Changing a nanobody against a DM2 domain-containing protein

The target is a DM2 domain-containing protein from a viral metagenome: MSQAANQQQQQEATTTSQSEVETLFQSILDDSQSLQTSYKSWCQTVKKLQKEMEKEAKKLAKQKPKRKVKQKPQKVTKAMRAFMVKNGGEDSDSYTRQVMMKAVSVYIKEKKLQNEANKKQWAKDATLTKLFGLKEEWYTFMQINGILSRIVVKSA

The starting binder is a nanobody, numbered sequentially along its chain: QVQLVESGGGLVQAGDSLRLSCAASGLTFSNLEMGWFRQAPGREREFVASISNDGTPFYGTDSVKGRFAISRDNAKNTMYLQMNSLKPEDTAVYYCAASDVYDEDPLAAYWGQGTQVTVSS

Every structure and binding outcome here is a computational estimate, and none has been measured.

Is V101I/A109S favourable or unfavourable for binding? Favourable, by prediction. In the binder's CDR3 loop, V101 only grazes target N118 and K120, whereas the longer isoleucine rests against N118. S109 keeps alanine's faint touch on target K62 and adds one on M142. Either change could be responsible, and both pass into the incumbent, the best design so far.

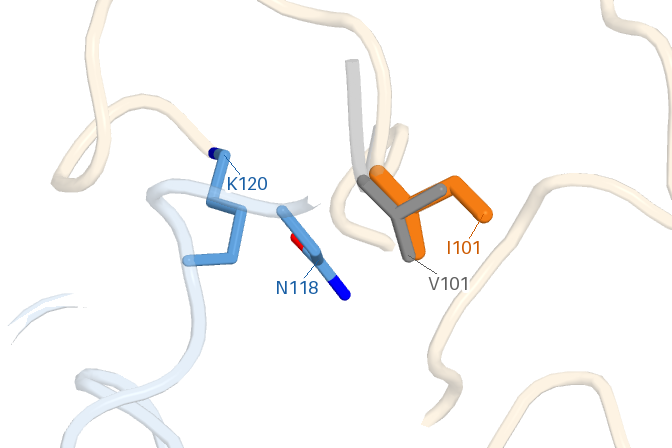
V101I beside target N118 and K120, with the old side chain gray, the new one orange and target residues blue. Dashes in these pictures mark polar contacts in a single prediction; a bond that most other predictions lack is treated as absent in the text.

How would binding shift with I101L/P106W? It would likely weaken sharply, and no reliable complex emerges. In the incumbent, I101 meets target N118, while CDR3's P106 lies against target F141 and hydrogen-bonds through its backbone to K120. Replacing compact, rigid proline with tryptophan may disturb the loop, though leucine could share the blame.

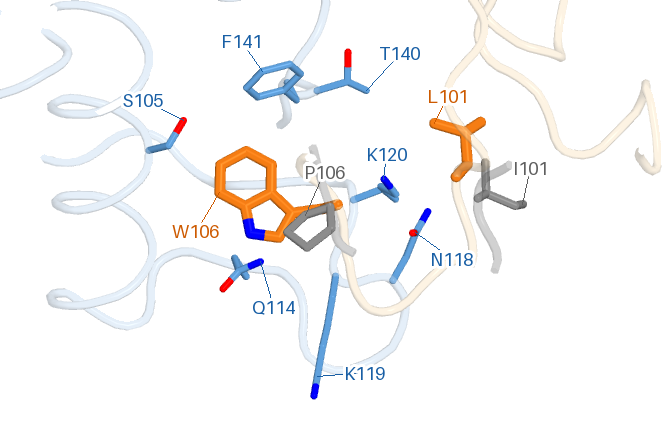
I101L/P106W among target residues including N118, K120 and F141.

Were the binder to carry A97V/Y102N, how would it fare? Likely better than the incumbent. At the base of CDR3, valine turns alanine's glancing touch on target M142 into real packing, a plausible hydrophobic gain. Position 102 has no steady partner before or after. Elsewhere, binder V2 and Y95 gain contacts while E44 and F47 lose some. Both changes are kept.

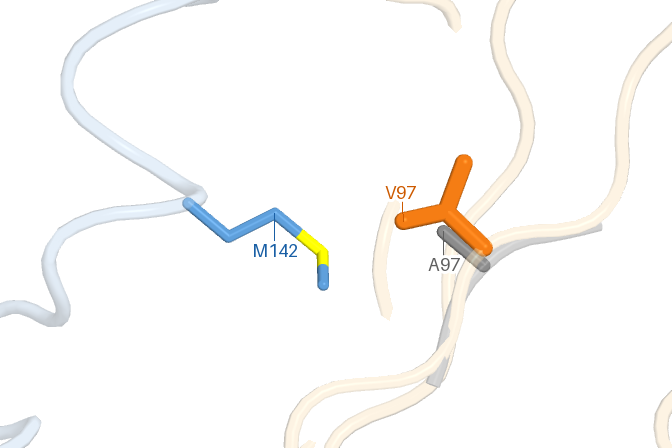
A97V beside target M142.

Is binding better after E33D/I101Y? No, it is predicted to be far worse. In CDR1, E33 hydrogen-bonds to target T140 and leans on T140 and M142. Aspartate keeps the charge but retains only the T140 packing, presumably because it is shorter. Y101 adds target K120 to its N118 contact, yet the mutant is dropped.

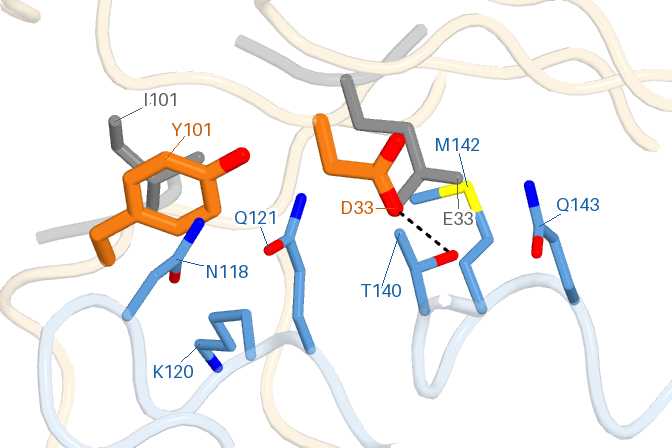
E33D/I101Y near target N118, K120, T140 and M142.

Does E33N/Y110L help or hurt? It is expected to hurt badly, and the binder cannot be placed with confidence. Asparagine lacks the reach and charge of E33, which bonds to target T140. Leucine removes the CDR3 ring lying against target A61 and K62. Either loss might matter.

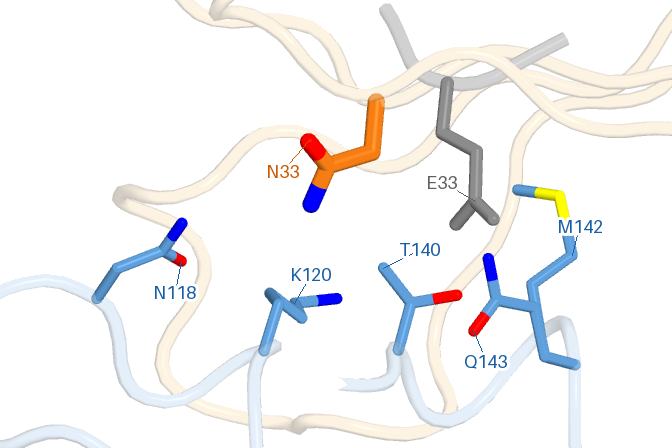
E33N near target T140, M142 and Q143.

What would M34K/Y110H do to binding? Probably weaken it greatly. CDR1 position 34 only skims target M142 either way, but it usually points into a nanobody's core, where lysine would be costly. Histidine keeps none of Y110's steady contacts with target A61 and K62. The binder also repositions, and its E33 loses the hydrogen bond to target T140.

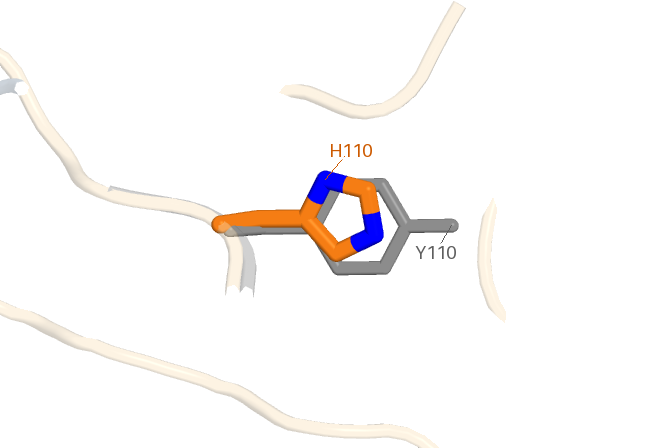
Y110H, with the old binder laid onto the new pose and no target residue near enough to draw.

How would a mutant with A98N/S99D compare with the incumbent? Likely far worse. In CDR3, S99 hydrogen-bonds to target K120, and aspartate instead forms a salt bridge with it and touches M142. Position 98 stays marginal to M142, and binder V2 leaves target A61. These contacts hardly explain the drop, so a new salt bridge guarantees nothing.

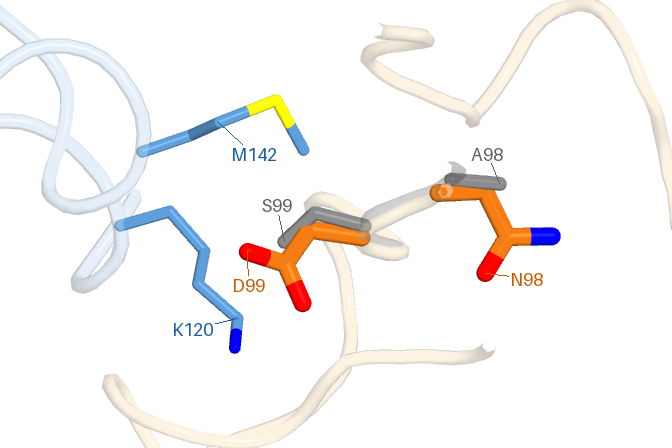
A98N/S99D beside target K120 and M142.

Does F58S/V97F improve binding? No, the prediction is far worse, with no trustworthy arrangement. Serine removes the CDR2 ring resting on target Y139 and Q143, while phenylalanine puts a large ring where V97 already meets target M142. One may leave a gap and the other may crowd.

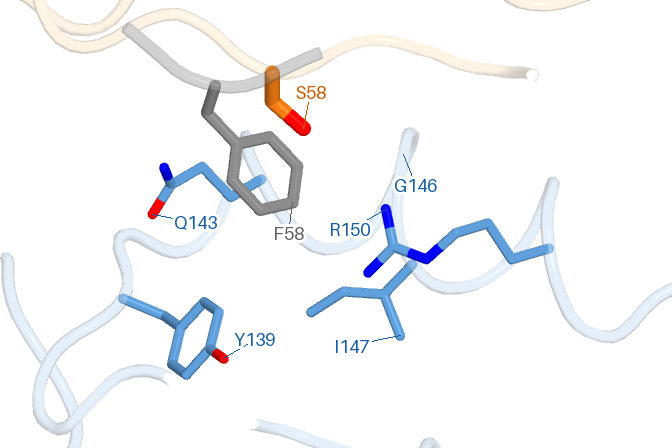
F58S near target Y139, Q143, G146, I147 and R150.

Is I101Y/L107F favourable or unfavourable? Unfavourable in the model, though less drastically. In CDR3, F107 meets target S105 and F141 just as leucine does, so its bulk finds no new partner. Y101 trades isoleucine's packing against target N118 for light touches on N118, K120 and T140. That looser fit may contribute, as may binder E44 losing its hydrogen bond to the backbone of target K72.

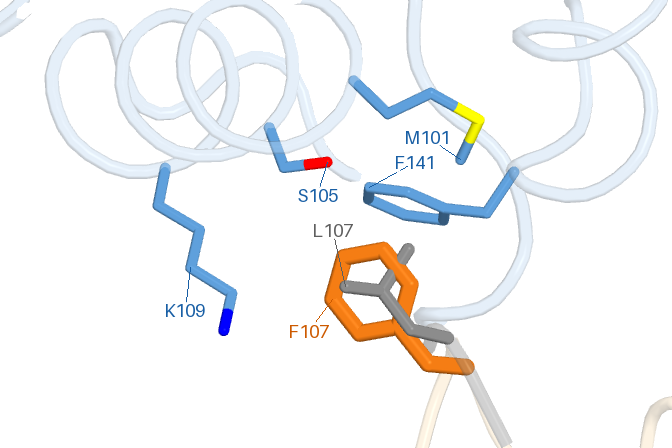
L107F among target M101, S105, K109 and F141.

How would binding respond to S50N/S99W? It would likely fall steeply, and the model settles on no dependable complex. CDR2's S50 sits at the fringe of target M142 and Q143, and S99 bonds to target K120. Both replacements are larger, and tryptophan especially may not fit.

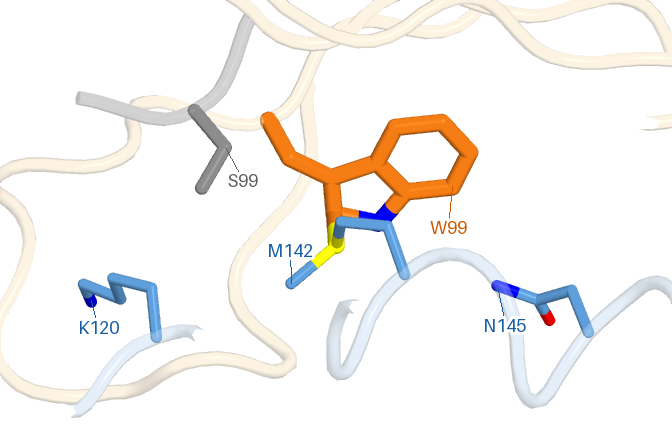
S99W near target K120, M142 and N145.

Were the binder given I101W/L107I, how would it do? Likely much worse than the incumbent. Tryptophan, for all its size, meets only target N118, as isoleucine does. I107 holds target F141 but loses leucine's contact with S105, which suggests that shape matters here as well as hydrophobicity.

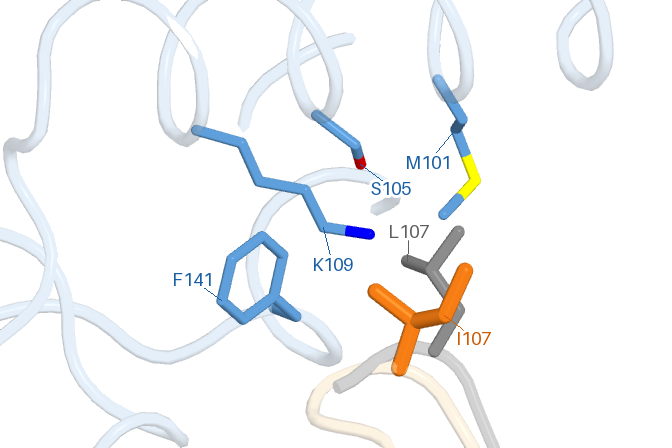
L107I among target M101, S105, K109 and F141.

Is binding stronger with G35P/F58Y? No, it is predicted to be much weaker, and the binder's placement is uncertain. CDR1's G35 lies just within reach of target M142, and proline could distort its strand. Tyrosine adds a hydroxyl to the ring meeting target Y139 and Q143, but that milder change cannot be judged separately.

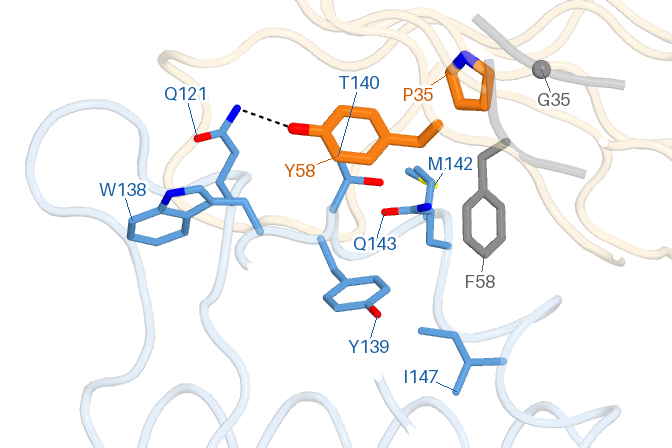
G35P/F58Y near target Y139, M142 and Q143.

Does V97A/I101Y work for or against binding? Strongly against, the model says. Y101 touches target N118 and K120, while going back to alanine gives up the firm contact with target M142. This fits a role for V97, although tyrosine may carry a cost of its own.

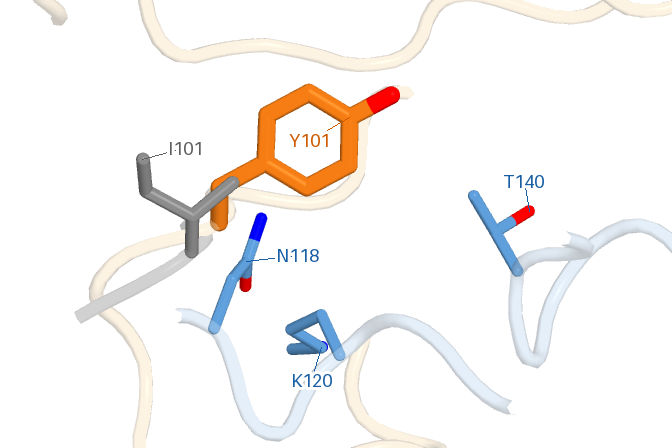
I101Y beside target N118, K120 and T140.

How would S99V/I101V alter binding? It would likely weaken it greatly. V99 touches target K120 and M142 but has no hydroxyl for serine's hydrogen bond, and V101 slips back to grazing N118 and K120. Binder D103 and Y110 also let go of target K62, so the losses are spread along CDR3.

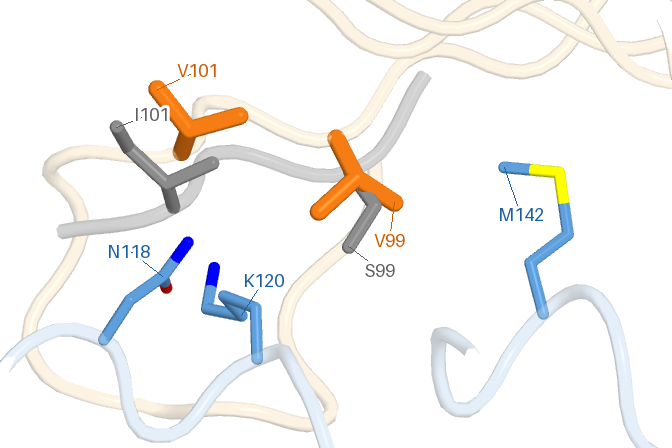
S99V/I101V near target N118, K120 and M142.

Were the binder to take A98Y/D100L, where would it stand? Likely far below the incumbent. Neither larger CDR3 side chain gains a partner: position 98 still only brushes target M142, and position 100 target K120. The binder moves, losing contacts with target A61 and P65 and its D103 salt bridge to K62. The added bulk may be displacing the loop.

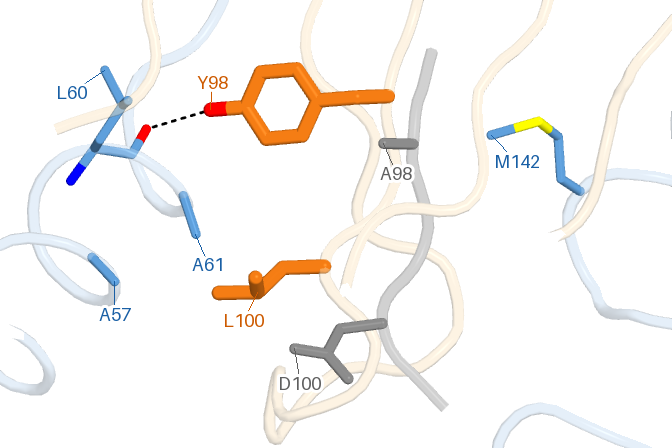
A98Y/D100L near target A57, L60, A61 and M142.

Is binding better after D100I/I101Y? Better, yes, by prediction. D100 only skirts target K120, but isoleucine settles against L60 and A61, a hydrophobic helix surface suited to it. Y101 leaves target N118, hydrogen-bonds to Q114 and the K119 backbone, and lies against K119, K120 and F141.

The binder shifts, giving up its S99 hydrogen bond to target K120 while its N31 bonds to that residue's backbone. Every earlier mutant with I101Y lost, so the tyrosine seems to depend on this new seating, though D100I is never tested alone. Both changes are kept.

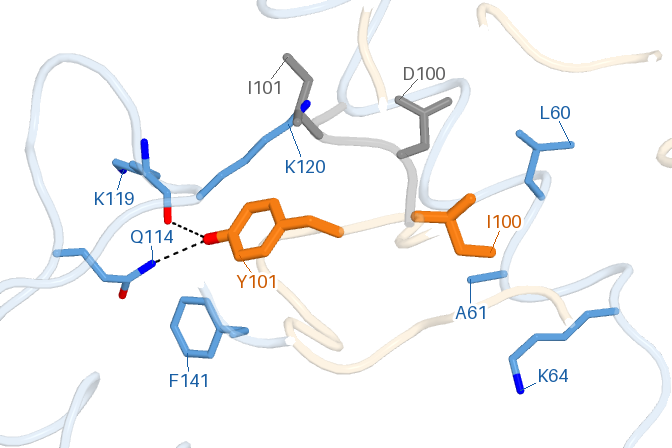
D100I/I101Y with target L60, A61, Q114, K119, K120 and F141, the old binder laid onto the new pose.

The best design overall carries A97V/D100I/V101Y/Y102N/A109S, has a confidently modelled interface, and is predicted to bind far better than the start: QVQLVESGGGLVQAGDSLRLSCAASGLTFSNLEMGWFRQAPGREREFVASISNDGTPFYGTDSVKGRFAISRDNAKNTMYLQMNSLKPEDTAVYYCVASIYNDEDPLASYWGQGTQVTVSS

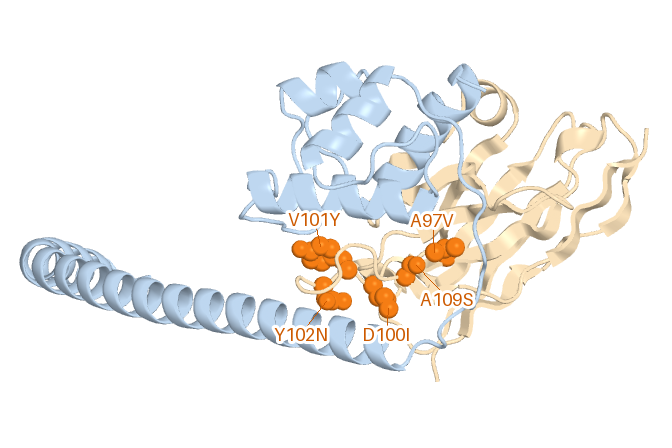
The final complex, with the target pale blue, the binder pale orange and side chains that differ from the start as orange spheres.

What, then, does this target want? The predictions favour fitted hydrophobic side chains in the binder's CDR3: V97 against target M142, I100 against L60 and A61, and P106 and L107 against F141. Alongside I100, they favour tyrosine at 101, whose ring can lie along target K119 and K120 while it bonds to Q114.

Outside CDR3, they favour a long acidic E33 reaching target T140 and an aromatic F58 against Y139 and Q143. The binder's framework F37 and F47 also meet target N145, though neither is varied.

They disfavour mutants that shorten E33, replace Y110, swap out S99, enlarge A98, or put a large ring at 97 or 106. Since every mutant carries paired changes, these warnings apply to combinations, and a side chain that loses with one neighbour may win with another.